Side-chain recognition between a minibinder and a barnacle deacetylase

The target was O-acetyl-ADP-ribose deacetylase 1 from Amphibalanus amphitrite.

Target sequence: MDSNVTMVSGDIFSCPSSHSMAHCISADCRLGKGIALTFKMKFGGVPEIRSQHCRPGEVAVLRRGERFIYALVTKQKYSDRPTYDTLRRSLHALKEHCVAHDVKHLAMPRIGCGLDRLSWDRVLAMIRSEFKDTSVKVEIYSL

Starting minibinder sequence: QRYTAEELRAIAREIFRYLKRNGASDIEALQRVSEILYEMAGDENDDLVEEVVEDLADEIRRANQ

Structure prediction before any mutation:
């Protein structure tokens, strides 16, 4: 079976405007550093995300035109680190929303890496496992 | 040291303008402002830094619409 998860070289913010996007945030909805701040600059919606009252393991959803901007809530405070369990549960919630709303293309960065200190090999395996029986084309961007 | 929101905003604007004059994109400048403020102000000011950075991000987004 061909993988529906592919790697893309490039800036995630250059993805087609019809593609949904996902990134990670903390439940306290602080910008912190890194890509979450860029998402807030590009798409806004911080009050809308806060109003969803997501806990670690859940996903906040913004609709922007023909696509969704997803915020995976993987930790409680911006200074915490996610666990594999909260990331797995957030990925499951993400997948469920994507399937329910017929999302065709989903762009995301290499989530869980860098400052969050999760193993990319394990995170990638989770993404592949979660989406393998869906029609969602997951594109993972890196520069 | 404790800062006020007004002090942090003044610092953020000065850094942002400097970076923009020196060729940074809006995204690059915003990211650098955030990095500098968190490092400079220390943990006791994290709430104020977050507020200031969020306000700056909103200003940039509105200016680009």
């Amino acid at each position: 079976m061909d993988s529906n998860v592919t790697m893309v070289s490039g800036d995630i913010f250059s993805c087609p405007s019809s593609h949904s996007m996902a990134h990670c945030i903390s439940a306290d909805c602080r910008l912190g550093k890194g890509i979450a701040l860029t998402f807030k600059m590009k798409f806004g919606g911080v009050p809308e995300i806060r109003s969803q009252h997501c806990r670690p393991g859940e996903v906040a959803v913004l609709r922007r035109g023909e696509r969704f901007i997803y915020a995976l809530v993987t930790k409680q405070k911006y200074s915490d680190r996610p666990t594999y369990d909260t990331l797995r549960r957030s990925l499951h919630a993400l997948k469920e929303h994507c399937v329910a709303h017929d999302v065709k293309h989903l762009a995301m960065p290499r989530i869980g890496c860098g400052l969050d200190r999760l193993s990319w090999d394990r995170v990638l395996a989770m993404i592949r496992s979660e989406f393998k029986d869906t029609s969602v084309k997951v594109e993972i961007y890196s520069l | 040291q404790r800062y006020t929101a007004e002090e942090l905003r003044a610092i953020a604007r000065e850094i942002f303008r400097y970076l923009k004059r020196n060729g940074a994109s809006d995204i690059e400048a915003l990211q650098r402002v955030s990095e500098i403020l968190y490092e400079m102000a220390g943990d006791e000011n994290d709430d104020l830094v977050e507020e200031v950075v969020e306000d700056l991000a909103d200003e940039i987004r509105r200016a680009n619409q």

All structures and binding outcomes described here were computer predictions, not measurements.

The first mutant carried I60→V in the binder's second helix. The starting design had no reliable placement on the target, so no contacts could be assigned to I60. Once the mutation was introduced, the binder was predicted to bind more tightly, and this became the best design so far. V60 rested against target M41. Valine is one carbon smaller than isoleucine and may have fitted better beside the methionine.

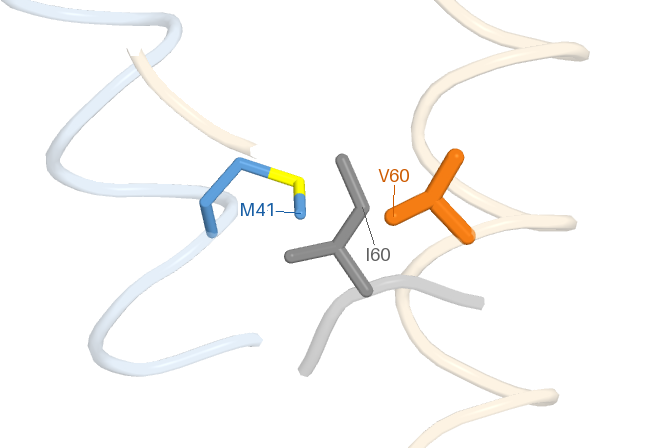
I60→V beside target M41, with the old side chain in gray, the new one in orange and the target in blue. Only one of the repeated predictions is pictured each time, with dashes for its possible hydrogen bonds; only those that persist from model to model count as bonds in the text.

The next mutant combined E50→M and V53→I in the same helix. Binder E50 had lain against target R30, G32 and Y78 and hydrogen-bonded to the backbone of L31 and G32, while binder V53 had touched target G32 and L37. The mutant seemed, by prediction, to bind far more strongly than the best design so far, and both mutations were kept. The new residues retained those neighbors, although the hydrogen bonds disappeared. Avoiding a partly buried charge and adding nonpolar surface may have outweighed that loss, but the two contributions could not be separated.

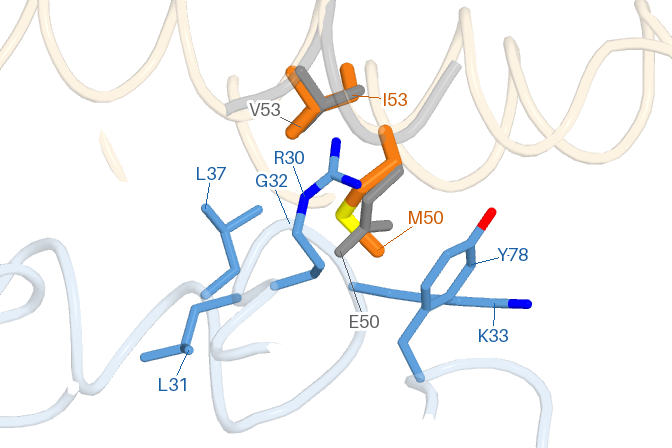
E50→M and V53→I among target R30, L31, G32, L37 and Y78.

E54→D shortened a binder side chain that had leaned on target R30, formed a salt bridge with it and hydrogen-bonded to the backbone of target L31. In this mutant, predicted recognition was poorer than in the best design so far, and E54 stayed. D54 preserved those interactions and added a salt bridge and a backbone hydrogen bond with target K40. The contacts therefore did not explain the decline.

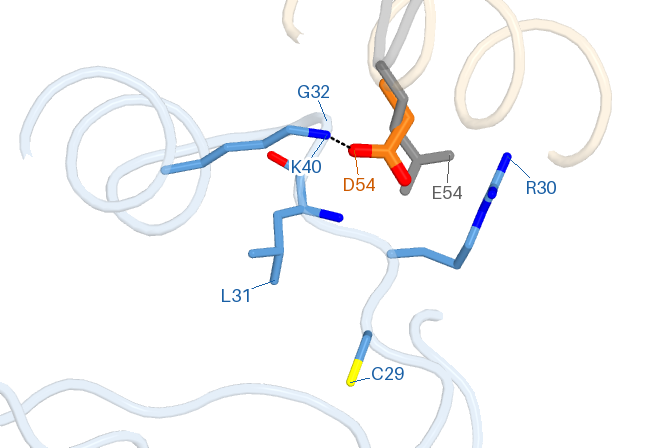
E54→D near target R30, L31 and K40.

Y38→W and A57→S were tried together. Binder Y38 had rested on target K33, and binder A57 on target K40. With these mutations, the binder was expected to hold the target more firmly, and both were carried forward. W38 touched target K33 and Y78 and hydrogen-bonded to the G32 backbone, while S57 hydrogen-bonded to K40. Elsewhere, binder D46 settled against target Y78, binder D47 formed a salt bridge with target R30, and binder E54 lost its bond to the target's L31 backbone. The broader ring, the new hydroxyl or both could have brought the gain.

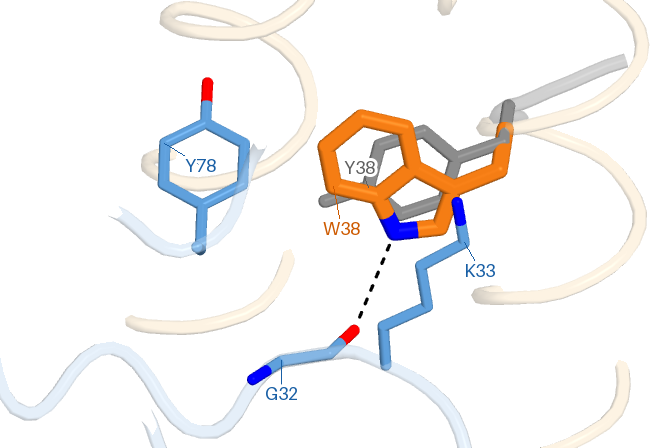
Y38→W beside target G32, K33 and Y78.

Another mutant paired L30→M with D46→N. Binder L30 had touched target M41, and binder D46 had lain against target Y78, making hydrogen bonds that included a backbone one. Once both were in place, the modelled binder bound about as before, and neither was kept. M30 reached target L37 as well as M41, whereas N46 retained only the backbone bond. Either both changes mattered little or a gain offset a loss.

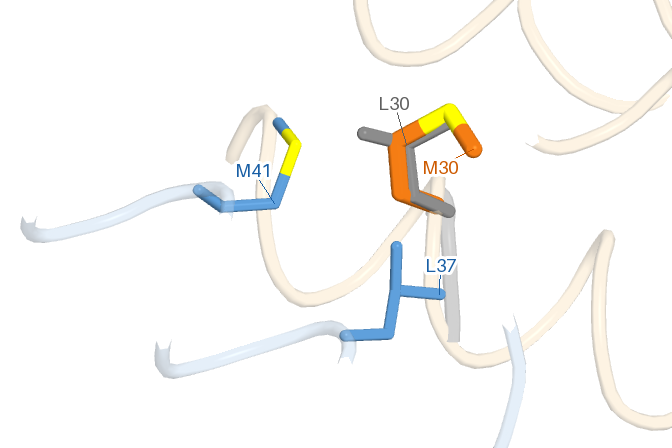
L30→M next to target L37 and M41.

D47→N and I53→R came next. Binder D47 had paired with target R30 and hydrogen-bonded to Y78, and binder I53 had covered target G32 and L37. This mutant appeared to bind far less strongly in the prediction than the best design so far, and was discarded. It had no dependable position on the target. Removing the charge that paired with R30 could have hurt, as could forcing a long, charged arginine into a snug nonpolar site.

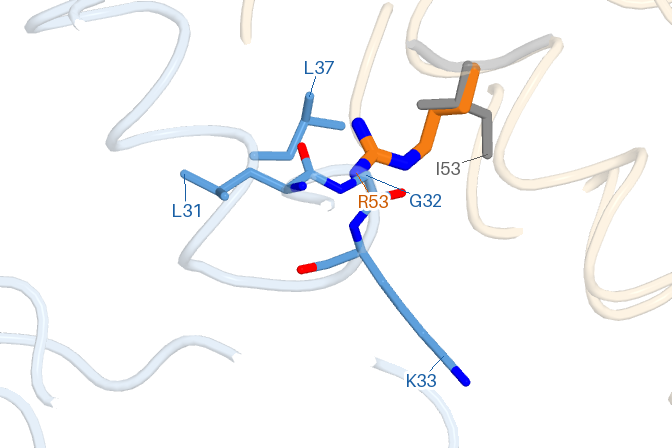
I53→R near target G32 and L37, superimposed on the earlier design's pose.

S57→F was combined with R61→Y. Binder S57 had hydrogen-bonded to target K40, while binder R61 had lain along target K40 and M41 and bonded to their backbone. In this mutant, computed recognition was much poorer, and the best design so far stood. F57 touched K40 and M41, but Y61 found no lasting partner. Although binder L30 gained contact with target L37, the binder lost its D47 salt bridge and E54 packing with target R30, and its D58 salt bridge with target K40. The rings may have shifted the helix while removing its polar anchors.

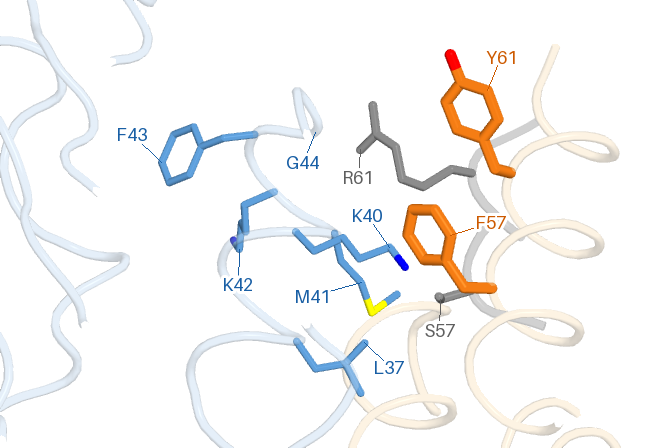
S57→F and R61→Y around target L37, K40 and M41.

I27→K and M50→W altered two nonpolar binder residues. I27 had nestled against target T38, M41 and K42, and M50 against target R30, G32 and Y78. With this pair, the binder was predicted to hold the target far less firmly, and it was set aside. No convincing complex emerged. Lysine brought a positive charge near target K42, and tryptophan may have been too bulky for methionine's place; either could have been responsible.

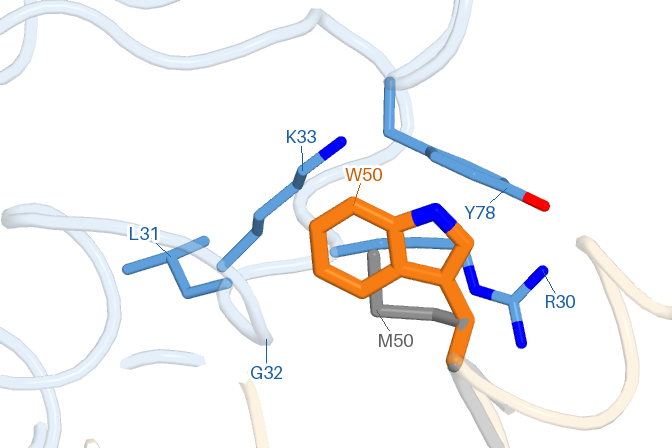
M50→W among target R30, G32 and Y78, overlaid on the earlier design's pose.

S34→A and S57→N replaced two binder serines, which had hydrogen-bonded to the backbone of target G32 and to target K40, respectively. Once they were replaced, the binder was expected to bind much more loosely, so both serines stayed. The mutant could not be placed with confidence. Alanine lacks a hydroxyl to bond with G32, and asparagine may have been too large at position 57, where alanine and serine had both fitted.

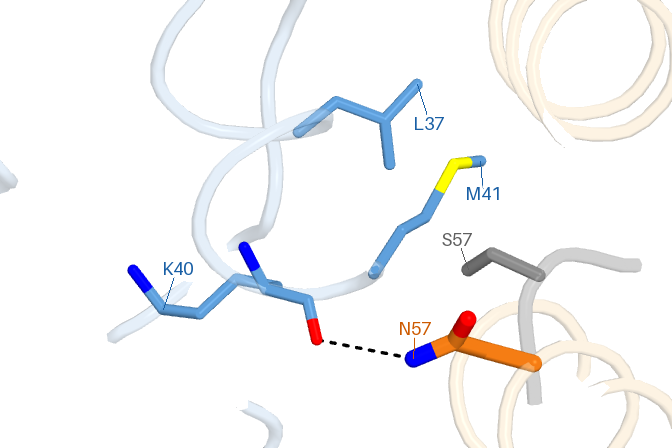
S57→N beside target L37, K40 and M41.

D46→E was paired with M50→L. Binder D46 had touched and hydrogen-bonded to target Y78, and binder M50 had lain among target R30, G32 and Y78. The modelled mutant seemed to bind less strongly than the best design so far and was dropped. E46 still touched Y78 but without hydrogen bonds, L50 kept methionine's neighbors, and binder D47 lost its salt bridge to R30. The longer acid or the branched leucine may have disturbed the polar contacts nearby.

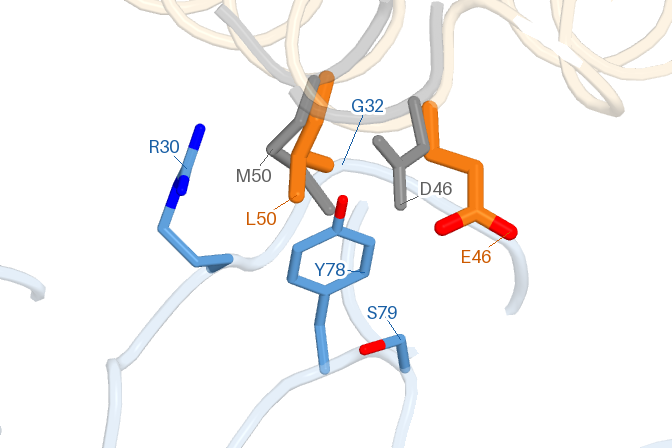
D46→E and M50→L near target R30, G32, Y78 and S79.

S34→E changed only the binder serine that had bonded to the backbone of target G32. In this mutant, predicted recognition was far poorer than in the best design so far, and S34 was retained. No reliable binding arrangement was found. Glutamate probably had too little room against this glycine-rich loop, and its carboxylate could not donate a hydrogen bond. The result agreed with the alanine-containing mutant in pointing to a need for a small hydroxyl side chain.

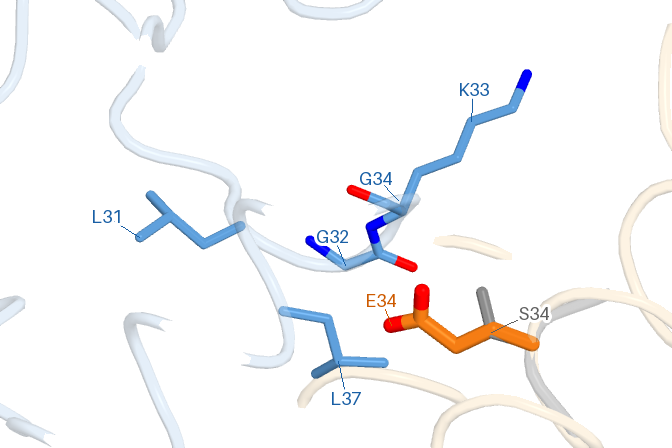
S34→E against the target's L31 to G34 loop and L37, shown in the earlier design's pose.

M50→P and E51→K changed adjacent binder residues. M50 had contacted target R30, G32 and Y78, whereas E51 had only grazed R30. With these mutations, the computed hold on the target was much weaker, and neither was kept. The binder's position became uncertain. Proline lacks the backbone NH that sustains a helix and could not match methionine's reach, while lysine may have been repelled by R30.

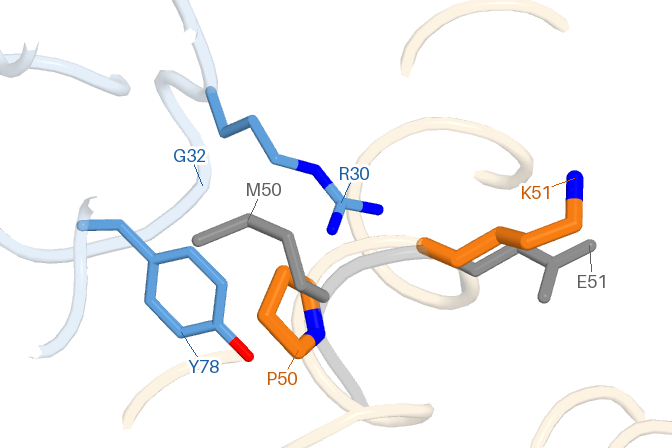
M50→P and E51→K near target R30, G32 and Y78, superimposed on the earlier design's pose.

D46→F and E54→P each replaced a binder acid. D46 had bonded to and rested on target Y78, and E54 had formed a salt bridge alongside target R30. Once both were changed, the binder was predicted to bind far more loosely, and the mutant was rejected. It yielded no trustworthy complex. Neither new side chain could make the old polar interactions, and proline may also have distorted the helix.

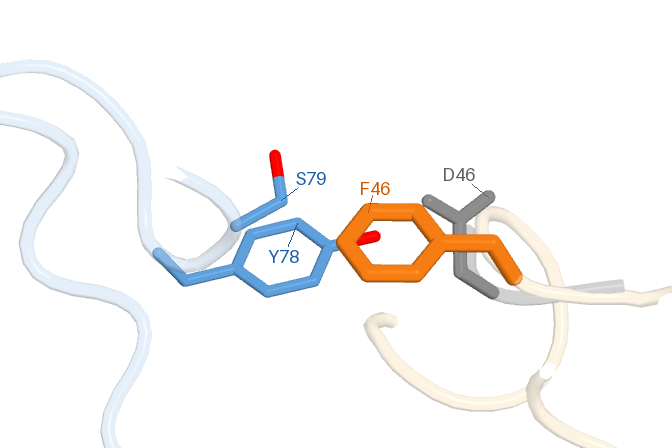
D46→F beside target Y78 and S79, overlaid on the earlier design's pose.

Q31→E exchanged an amide for an acid. Binder Q31 had touched target L37 and hydrogen-bonded to T38 and the G34 backbone. The mutant seemed, by prediction, to bind about as strongly as the best design so far, which stayed unchanged. E31 kept only the bond to T38, suggesting that the other contacts were dispensable as long as a polar group of similar size remained.

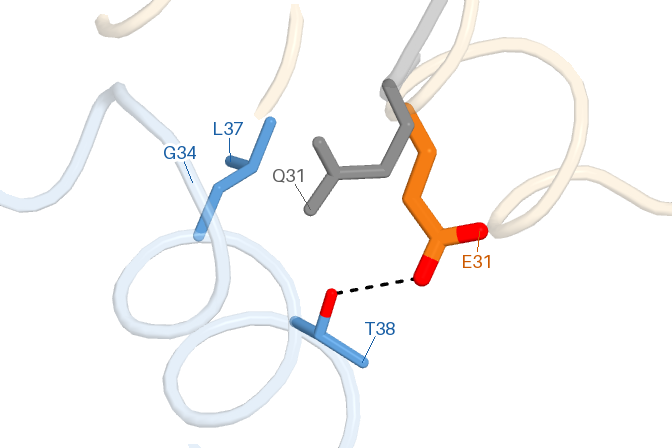
Q31→E with target G34, L37 and T38.

Q31→Y was tested with D47→W. Binder Q31 had engaged target G34, L37 and T38, and binder D47 had bonded to target R30 and Y78. In this mutant, modelled recognition was poorer, and both mutations were discarded. Y31 merely touched G34, W47 kept only a backbone bond to Y78, and binder D46 lost its backbone bond and packing with Y78. The rings apparently made poor substitutes for the polar groups, though their separate costs were unknown.

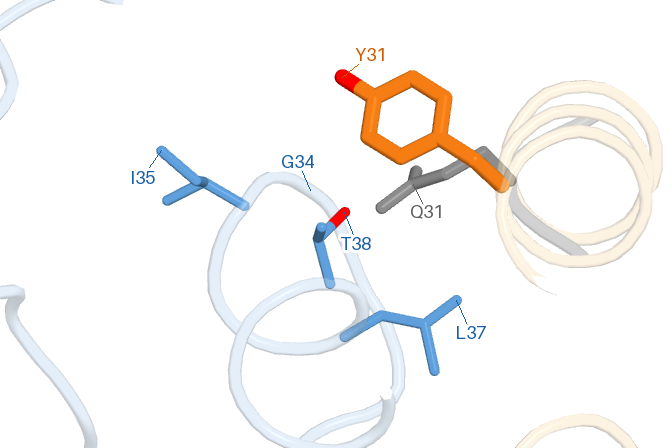
Q31→Y near target G34, I35, L37 and T38.

E54→K and R61→K introduced two lysines. Binder E54 had paired with target R30, and binder R61 had touched target K40 and M41 and bonded to their backbone. With the lysines, the binder was expected to hold the target far less firmly, and they were not kept. No credible placement remained. Reversing the charge opposite R30 probably caused repulsion, and lysine may also have lacked the hydrogen-bonding reach of arginine's broad guanidinium group.

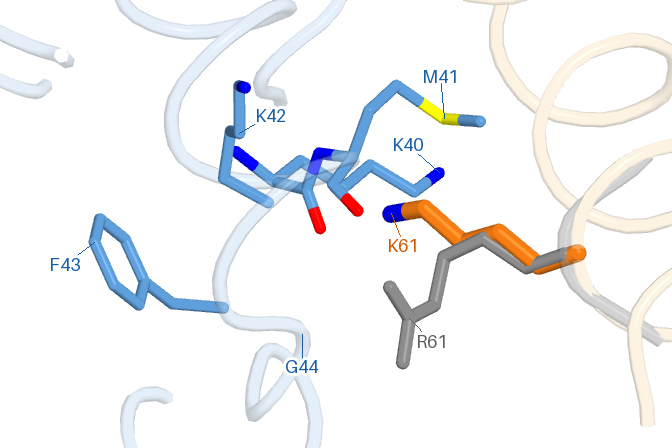
R61→K beside target K40 to G44, shown in the earlier design's pose.

I27→K was also tried with D47→E. Binder I27 had rested on target T38, M41 and K42, and binder D47 had linked target R30 and Y78. Once these mutations were made, predicted binding was much looser, and both were dropped. The binder could not be located reliably on the target. Both mutants containing K27 thus fared badly, consistent with a need for a nonpolar residue there, although the longer E47 could also have contributed.

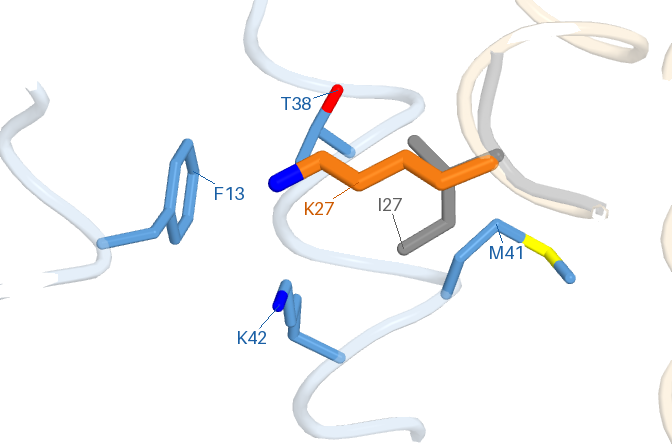
I27→K among target F13, T38, M41 and K42, superimposed on the earlier design's pose.

M50→L was combined with E51→P. Binder M50 had sat against target R30, G32 and Y78, with binder E51 just brushing R30. The mutant appeared in the prediction to bind far less strongly than the best design so far and was not adopted. Both positions kept their contacts, but binder D46 lost its backbone bond and packing with Y78, and binder D47 its salt bridge with R30. That bridge vanished in both L50 mutants, so leucine may have contributed, with proline probably straining the helix further.

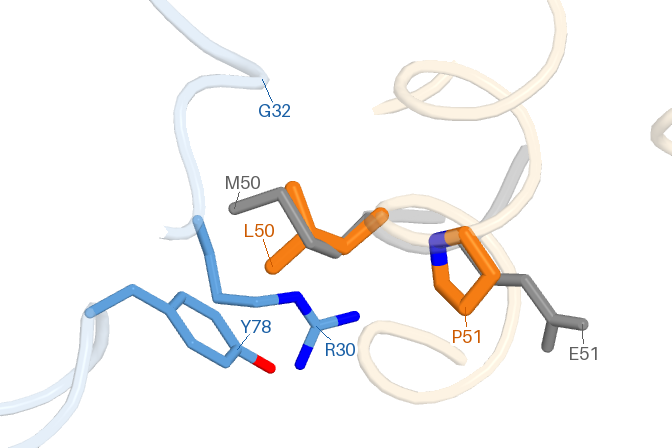
M50→L and E51→P near target R30, G32 and Y78.

The best design overall carried Y38→W, E50→M, V53→I, A57→S and I60→V. It had a confidently modelled interface and was predicted to bind far better than the starting design.

Final sequence: QRYTAEELRAIAREIFRYLKRNGASDIEALQRVSEILWEMAGDENDDLVMEVIEDLSDEVRRANQ

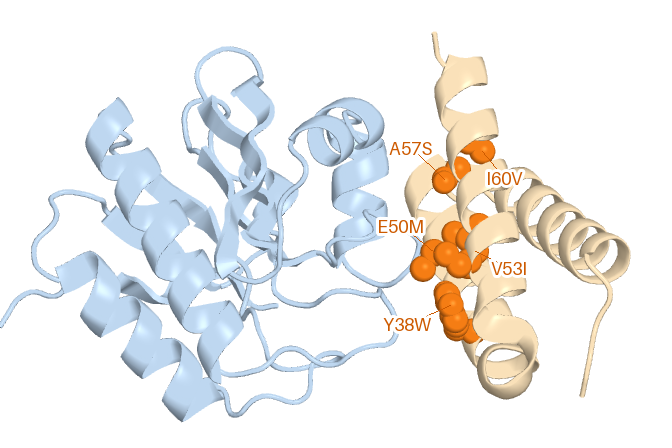
The final complex, with the target in pale blue, the binder in pale orange and the side chains that differ from the start as orange spheres.

The predictions favored nonpolar binder side chains of moderate size over the target's helix and glycine-rich loop: I27, L30 and V60 around target M41, I53 on target G32 and L37, and flexible M50 among target R30, G32 and Y78. Binder W38 added a broad ring against target K33 and Y78. Small hydroxyl side chains suited binder positions 34 and 57, facing the target's G32 backbone and K40.

They also favored acids opposite the target's positive charges, with binder D47 and E54 at target R30 and binder D58 at target K40, and length mattered at position 54. Binder R61 anchored the backbone of target K40 and M41. Binder positions 31 and 46, facing target T38 and Y78, appeared to accept an acid or an amide of matching length.

The predictions disfavored glutamate at binder position 34 and aspartate at 54. On the less direct evidence of paired mutations, they also argued against prolines in the binding helix, positive charges at 27, 51, 53 or 54, replacements for M50 or R61, and bulky rings in place of the polar residues that gripped the target.